# Reading a nanobody interface on a bacterial glyoxalase-family protein

A phenylalanine projects from a helix of the target, a bacterial glyoxalase/fosfomycin resistance/dioxygenase domain-containing protein, beside strands that mix small, aromatic and charged side chains. The binder addressing this site is a 116-residue nanobody. All structures and binding effects described here are computed, and however believable, none has been measured.

Target sequence: MTSQLNPYLNFAGNTREAMGFYHRVFGGEFALTTFAKFGTTDPAIADQIMHGRLRTPTGHVLMASDLPPGTEIRRGNANTVCLSGDDADELRRWWAQLAEGGVVHVPLERQMWGDEFGQCEDRFGTPWMVNIAQQPA

Starting binder: QLQLVESGGGLVQAGGSMRLSCAASGTLENYIFGWHRQAPGKQRELVAKILERFTHYDDSVKGRFTISRDNTKNTVYLQMNSLKVEDTAVYYCAAELEFDPDKEYWGQGTQVTVSS

Computed backbone of the complex, before any changes:
């Protein structure tokens, strides 16, 4: 048995669009299952996403679902999805795609600790940070 | 090419319990699993299905049957309680690939006979 730690994102009715966007950014395998597929007939939610899954080519798994209609989303400032590593070209490309149409809080630039770091919210409100590690001397 | 093998069927008295197993030849990920049944002379009908933590049951079995899965054993289960004579059927395990619904896989079936 293998246990996993996955970001699980919630949206107010637009999970289909958000997960499609992440699929274009990261690539990989992508599946969406509606509430209708599992027996829901209420037209307010039948076509909404009960469960979405994106498995990136490197094996990371991102999940999402639509919250019940009328649920207030409060993302706050206490949690962020962090993309980090030493593949600068890949991380810069992901940053550019995620930040496009969103809000940049910290531009992706070299910081006092030596790494490149940026922080943004994408166009769907998901908070991201990117940290690009410096090569060892 | 996912292969599915059912087991656990047999004869049981009405009011009794039975657990069916569906062993898959590979990972359960990316599939919607279901149990279906077909009584003699009847059309095959959905009994229950599962995707991750989400389940759905036919009204005729709700409250009596429970579908579950064990990813470490690549096995899907159907726990059948409070069995009735009308539950008598061949039970089939099926898997539908989430990304391509035309990719369906079926087991050979296991007979469940409920006697009064």
């Amino acid at each position: 048995m293998t246990s996993q730690l996955n970001p699980y994102l919630n949206f107010a009715g637009n999970t289909r669009e958000a997960m499609g966007f992440y699929h274009r950014v990261f690539g990989g395998e992508f599946a969406l299952t509606t509430f209708a597929k599992f027996g829901t007939t209420d037209p307010a939610i039948a076509d909404q996403i009960m469960h979405g899954r994106l498995r990136t080519p490197t094996g990371h798994v991102l999940m999402a679902s639509d919250l019940p209609p009328g649920t207030e989303i409060r993302r706050g400032n206490a949690n962020t999805v962090c993309l980090s590593g030493d593949d600068a070209d890949e991380l810069r490309r992901w940053w550019a795609q995620l930040a496009e149409g969103g809000v940049v809080h910290v531009p992706l630039e070299r910081q006092m600790w030596g790494d490149e770091f940026g922080q943004c919210e994408d166009r769907f409100g998901t908070p991201w940070m990117v940290n690009i590690a410096q090569q060892p001397a | 090419q996912l292969q599915l093998v059912e087991s656990g069927g047999g004869l049981v008295q009405a009011g009794g319990s039975m657990r069916l197993s569906c062993a898959a030849s590979g990972t359960l990920e990316n599939y919607i699993f279901g149990w279906h049944r077909q009584a003699p002379g009847k059309q095959r009908e959905l009994v229950a299905k599962i995707l991750e933590r989400f389940t759905h049951y036919d009204d005729s079995v709700k409250g009596r049957f429970t579908i579950s899965r064990d990813n470490t054993k690549n096995t899907v289960y159907l726990q059948m309680n409070s069995l009735k004579v009308e539950d008598t059927a061949v039970y089939y395990c099926a898997a539908e690939l989430e990304f391509d619904p035309d990719k369906e896989y079926w087991g050979q079936g296991t007979q469940v006979t409920v006697s009064s």

Numbering runs sequentially along each chain, without an antibody scheme. In the starting model, binder Ile32, Lys49, Leu51, Phe54 and His56 surround that phenylalanine, target Phe38, while CDR3 reaches the strand carrying target Ala31. Each mutant is compared with the parent sequence, meaning the best design so far.

## D102S

Does D102S reduce the binder's predicted affinity?

Result: No, it is predicted to raise it, and the mutant becomes the parent sequence. Neither aspartate nor serine at this CDR3 position makes a lasting target contact. Elsewhere, binder Phe99 gains contact with target Arg53 and binder Ile32 leaves target Lys37, so the benefit may be indirect.

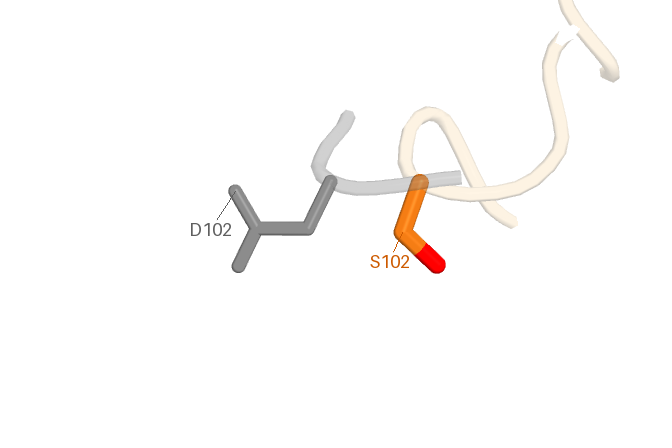
D102S, with no target residue near enough to draw; close-ups show the old side chain gray, the new one orange and target residues blue. Throughout, dashed lines are the polar contacts of just the one model drawn; the text goes by what most predictions agree on, which may be fewer bonds.

## E29M/E52L

Would E29M/E52L tighten or loosen the modelled grip?

Result: Loosen it, by prediction. In the parent sequence, binder Glu29 hydrogen-bonds to target Gln4, whereas methionine only grazes target Arg53. Binder Leu52 still lies against target His51 but cannot form glutamate's salt bridge to target Arg53. Either lost polar contact could be responsible.

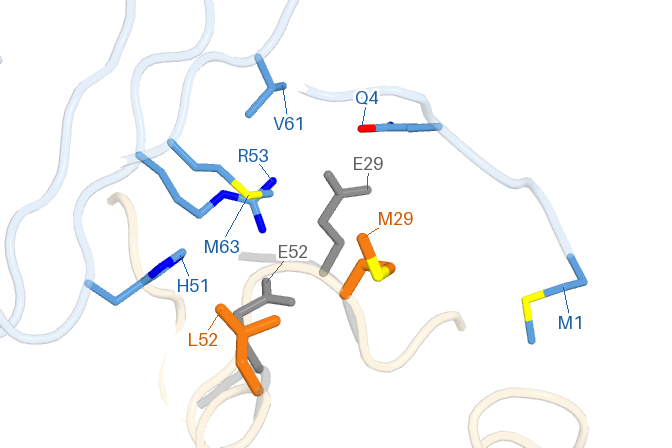
E29M/E52L with target Gln4, His51 and Arg53.

## L51Y/F54M

Would the L51Y/F54M mutant outcompete the parent sequence?

Result: No, it is predicted to lose by a wide margin. Binder Leu51 and Phe54, in CDR2, together cover target Thr33, Phe38, Met50 and His51. The mutant cannot be placed reliably on the target, so a disrupted hydrophobic fit is only an inference.

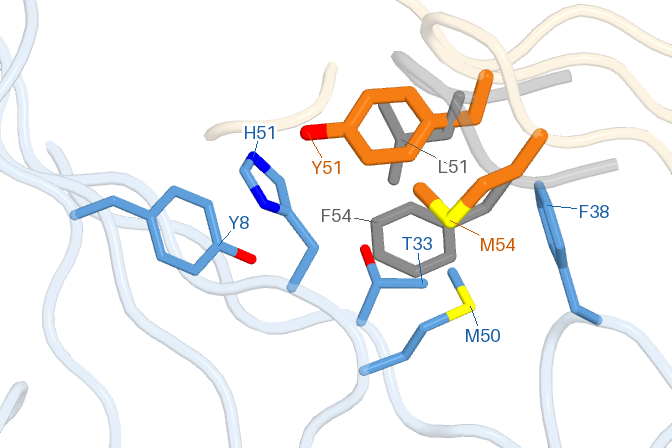
L51Y/F54M with target Thr33, Phe38, Met50 and His51.

## E29D/L97D

Does E29D/L97D leave predicted binding intact?

Result: Yes, and computed binding improves, so both changes are carried forward. Binder Asp29, in CDR1, keeps the hydrogen bond to target Gln4 with a shorter side chain. CDR3 position 97 has no persistent target contact before or after. The contacts do not explain the gain.

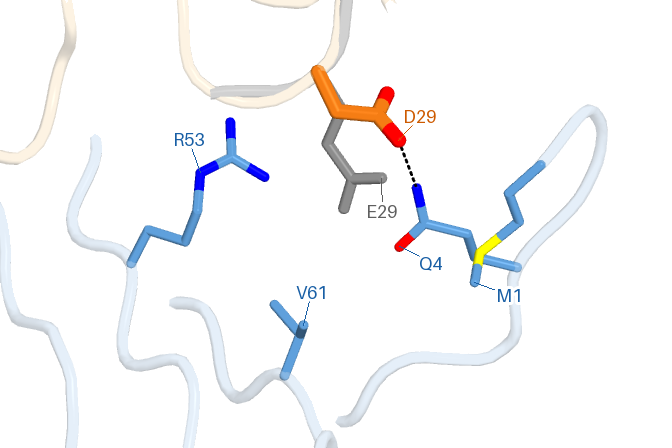
E29D with target Met1, Gln4 and Arg53.

## D29E

Does D29E reduce the expected affinity?

Result: No, the prediction stays about the same, and Asp29 remains. The restored glutamate merely brushes target Met1 and Gln4, so the hydrogen bond seems to matter little. Because this mutant retains binder Asp97, it points to L97D as the likelier source of the preceding gain.

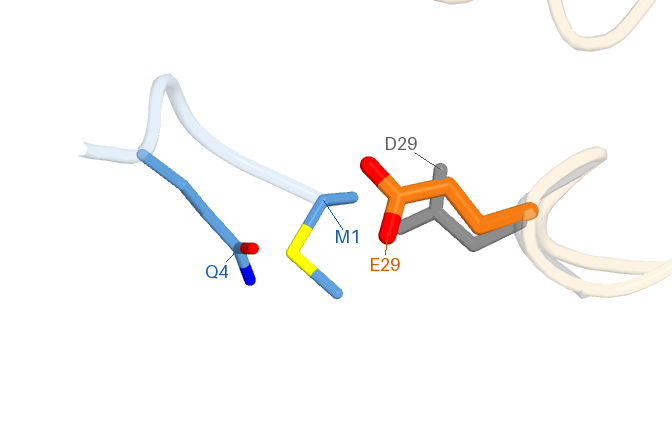
D29E with target Met1 and Gln4.

## E98Q

Would E98Q tighten or loosen the predicted grip?

Result: Loosen it, in the model. Binder Glu98 rests against target Ala31 and Arg53 and forms a salt bridge with the arginine. Glutamine, similar in size but neutral, hardly reaches either. This suggests that the negative charge holds the side chain in place.

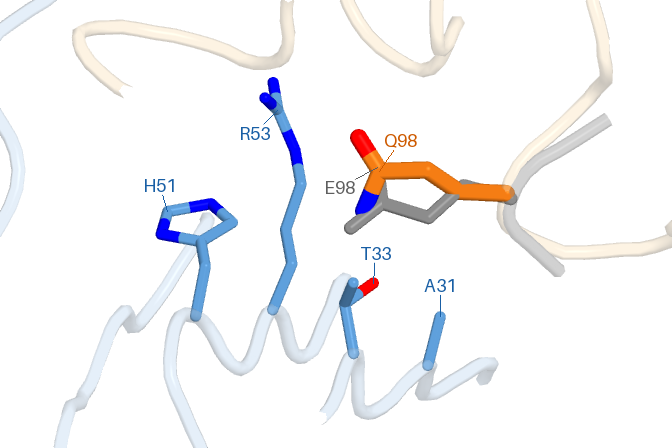
E98Q with target Ala31 and Arg53.

## H56D/F99L

Would the H56D/F99L mutant beat the parent sequence to the target?

Result: No, it is expected to lose heavily. Binder Asp56 still touches target Phe38 but lacks histidine's hydrogen bond to that backbone and its contact with target Gly39. Binder Leu99 keeps target Glu29, Phe30 and Ala31 but loses target Arg53 and Arg55. The hydrogen bond from binder Arg53 to target Tyr8 also disappears. Neither change can be blamed alone.

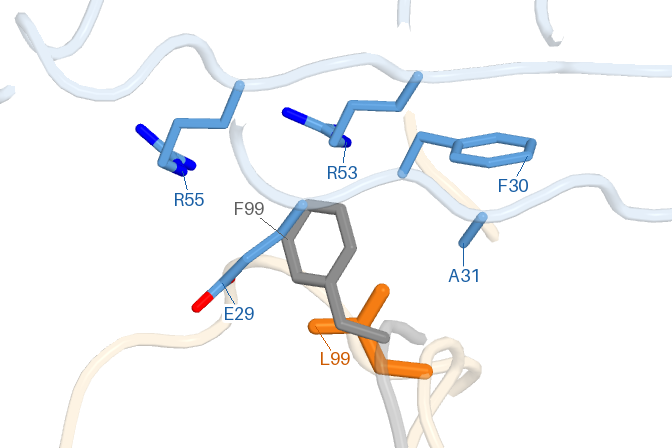
F99L with target Glu29, Phe30, Ala31, Arg53 and Arg55.

## F54A/H56V

Does F54A/H56V leave modelled binding intact?

Result: No, it is predicted to impair binding severely. Binder Ala54 no longer reaches target His51, and binder Val56 keeps only its packing against target Phe38. Two further hydrogen bonds vanish, from binder Lys49 to the target Lys37 backbone and from binder Arg53 to target Tyr8. Shrinking both side chains may unsettle CDR2 as a whole.

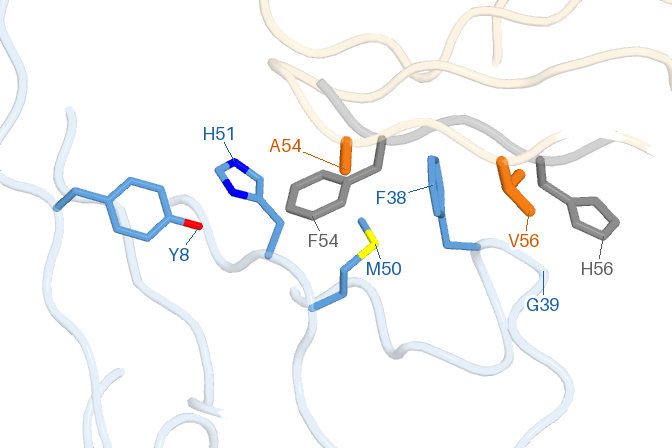
F54A/H56V with target Tyr8, Phe38, Gly39, Met50 and His51.

## L51V/F99L

Does L51V/F99L reduce the computed affinity?

Result: Yes, the predicted drop is large. Binder Leu51 ordinarily touches target Thr33, Phe38 and His51, while binder Phe99 spans the neighbouring strands. Both replacements are smaller and may leave gaps, but the mutant yields no trustworthy bound structure in which to check.

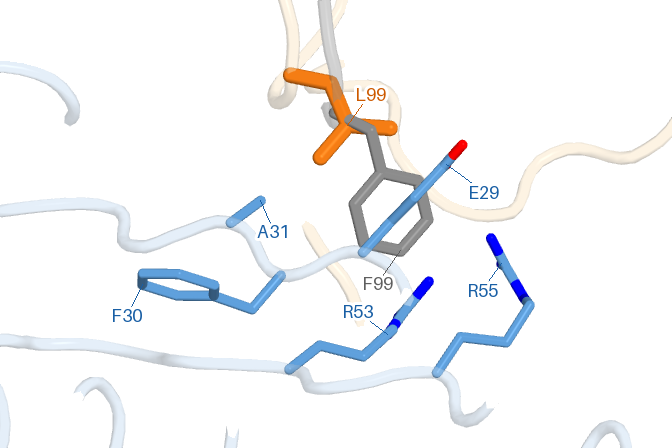
F99L with target Glu29, Phe30, Ala31, Arg53 and Arg55.

## F99Y

Would F99Y tighten or loosen the modelled grip?

Result: Neither, by prediction, so Phe99 stays. Tyrosine preserves the ring's contacts and adds a hydrogen bond to target Arg53. Meanwhile, binder Asn30 loses its own bond to that arginine, and binder Glu98 loses packing against target Ala31 and Arg53. Gains and losses may cancel.

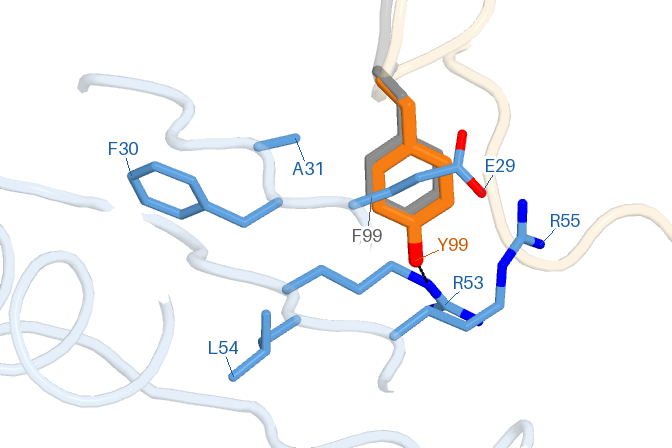
F99Y with target Glu29, Phe30, Ala31, Arg53 and Arg55.

## N30A

Would the N30A mutant outcompete the parent sequence?

Result: Yes, it is predicted to, and it becomes the new parent sequence. This CDR1 change trades a hydrogen bond to target Arg53 for packing against the same residue. An exposed hydrogen bond competes with water and often earns little, so a compact methyl group may suit the arginine's crowded surroundings better.

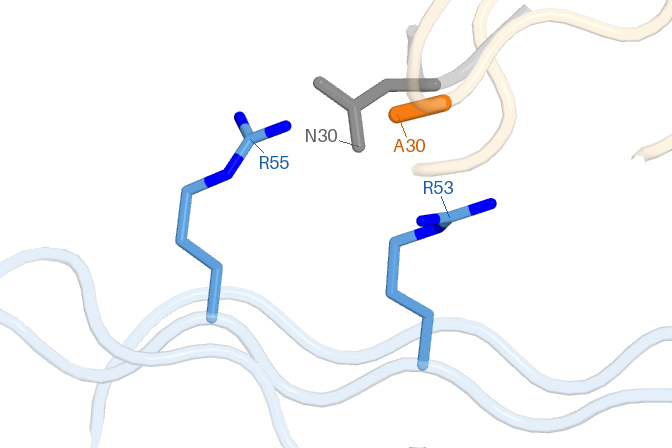
N30A with target Arg53 and Arg55.

## F99K

Does F99K leave predicted binding intact?

Result: No, computed binding suffers. Of the ring's partners, lysine retains only target Glu29. Target Arg53 loses its contact with binder Ala30 and its salt bridge with binder Glu98, pairing with binder Asp29 instead. A positive charge is probably unwelcome beside target Arg53 and Arg55.

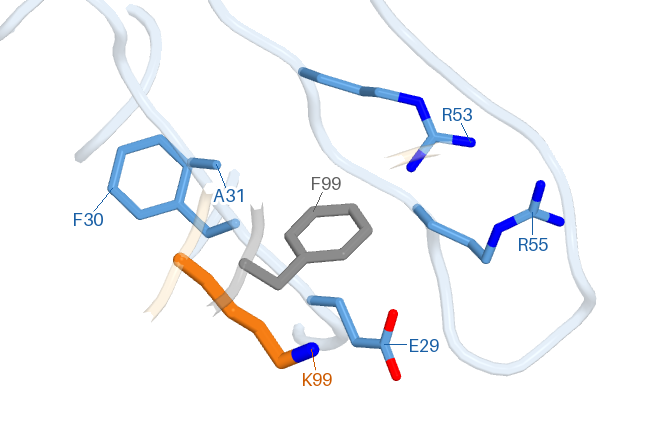
F99K with target Glu29, Arg53 and Arg55.

## F99I

Does F99I reduce the expected affinity?

Result: Yes, it is predicted to reduce it sharply. Isoleucine also keeps only target Glu29, so hydrophobicity alone seems insufficient: a branched side chain apparently cannot spread across the strands as a flat ring does. Lysine may fare less badly because its charge complements that glutamate.

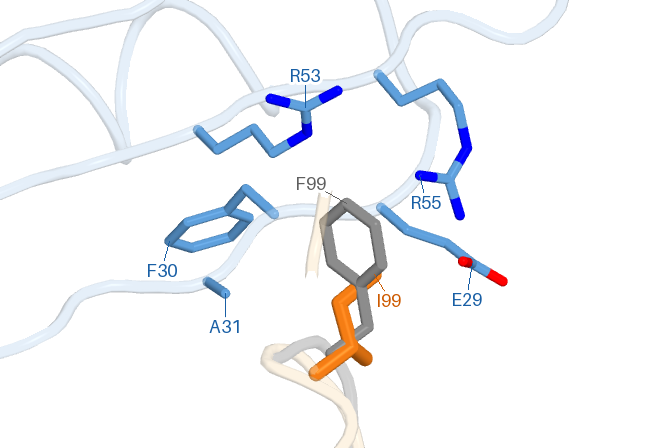
F99I with target Glu29, Phe30, Ala31, Arg53 and Arg55.

## E104V

Would E104V tighten or loosen the predicted grip?

Result: Likely neither, in the model, and the change is not kept. Glutamate and valine both lack a stable target contact at this CDR3 position. Binder Ile32 gains contact with target Lys37, without evident benefit.

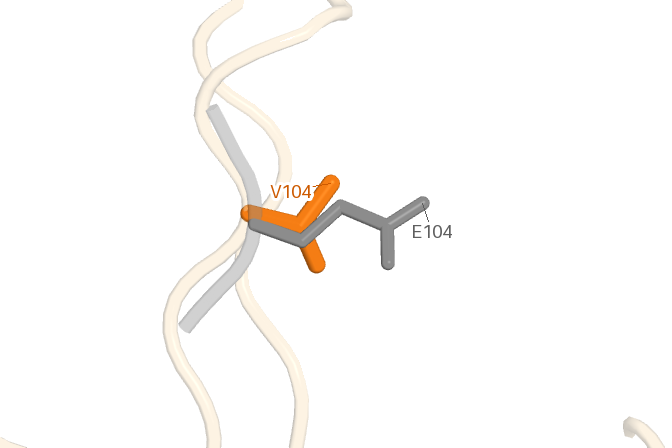
E104V, with no target residue near enough to draw.

## K49Y/E96D

Would the K49Y/E96D mutant outcompete the parent sequence?

Result: No, it is expected to lose. Binder Tyr49 lies against target Lys37 and Phe38 but gives up lysine's hydrogen bond to the Lys37 backbone. Binder Asp96 loses glutamate's salt bridge to target Lys37, presumably because it is too short. Either loss could account for the outcome.

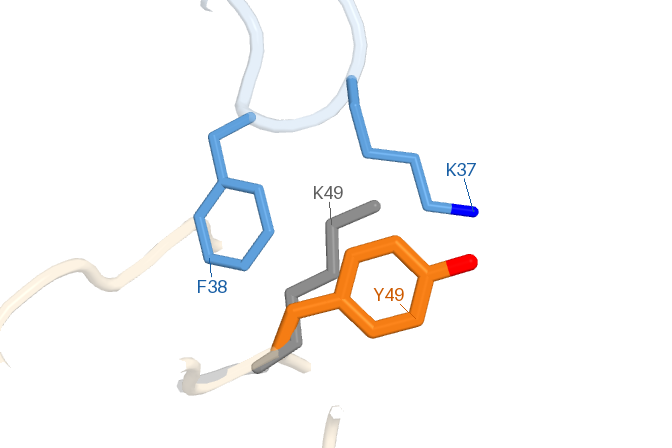
K49Y with target Lys37 and Phe38.

## L51F

Does L51F leave modelled binding intact?

Result: No, it is predicted to weaken it. Like leucine, phenylalanine touches target Thr33, Phe38 and His51. However, binder Asp29 loses its bond to target Gln4, and binder Ala30 leaves target Arg53. The extra bulk may shift how the nanobody sits.

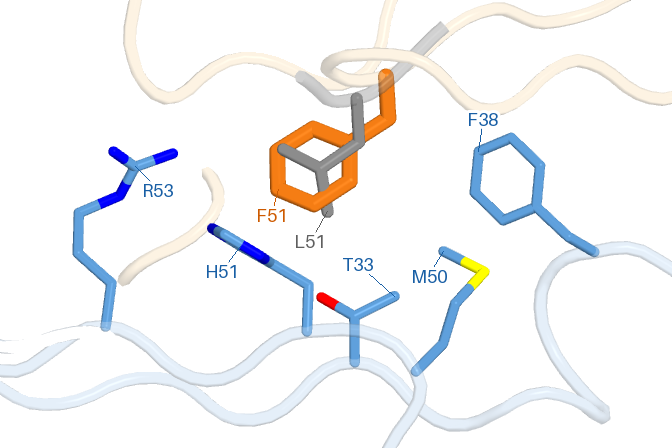
L51F with target Thr33, Phe38 and His51.

## F54D

Does F54D reduce the computed affinity?

Result: Yes, predicted affinity falls. Aspartate still touches target Phe38 and Met50 but loses target His51, and binder Arg53 loses its bond to target Tyr8. A small, charged side chain is probably a poor match for this largely nonpolar patch.

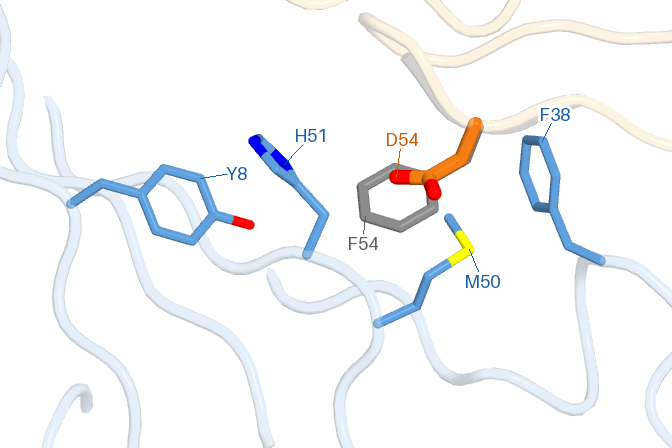
F54D with target Tyr8, Phe38, Met50 and His51.

## D102S/E29D/L97D/N30A

The best design carries these four changes and is predicted to bind far better than the start, with a confidently modelled interface.

Final binder: QLQLVESGGGLVQAGGSMRLSCAASGTLDAYIFGWHRQAPGKQRELVAKILERFTHYDDSVKGRFTISRDNTKNTVYLQMNSLKVEDTAVYYCAAEDEFDPSKEYWGQGTQVTVSS

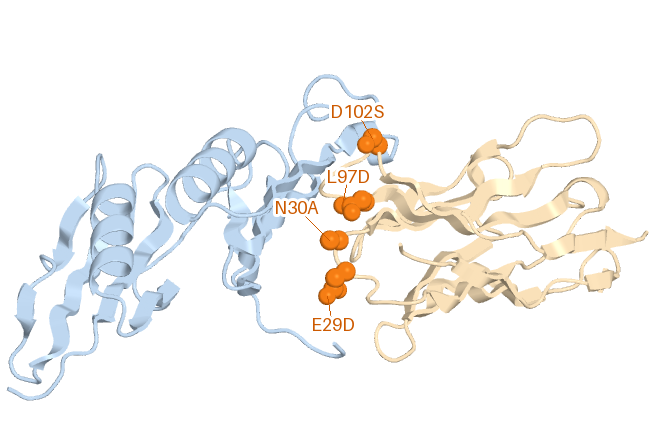
The final complex, with the target pale blue, the binder pale orange and side chains that differ from the start as orange spheres.

## What this target wants from a binder

Around target Phe38 and His51, the predictions favor a medium-sized leucine at binder position 51 and a phenylalanine at 54. They also favor keeping binder Lys49 and His56 for backbone hydrogen bonds, and Glu52 and Glu96 for salt bridges to target Arg53 and Lys37, although these four are tested only in paired changes.

Around target Arg53, they favor a negative glutamate at binder position 98, a flat phenylalanine or tyrosine ring at 99, and a small alanine at 30. Binder Ser102 and probably Asp97 help without steady contact, while positions 29 and 104 tolerate the single changes tried.

The predictions argue against neutralizing binder position 98, removing the ring at 54 or 99, and enlarging position 51.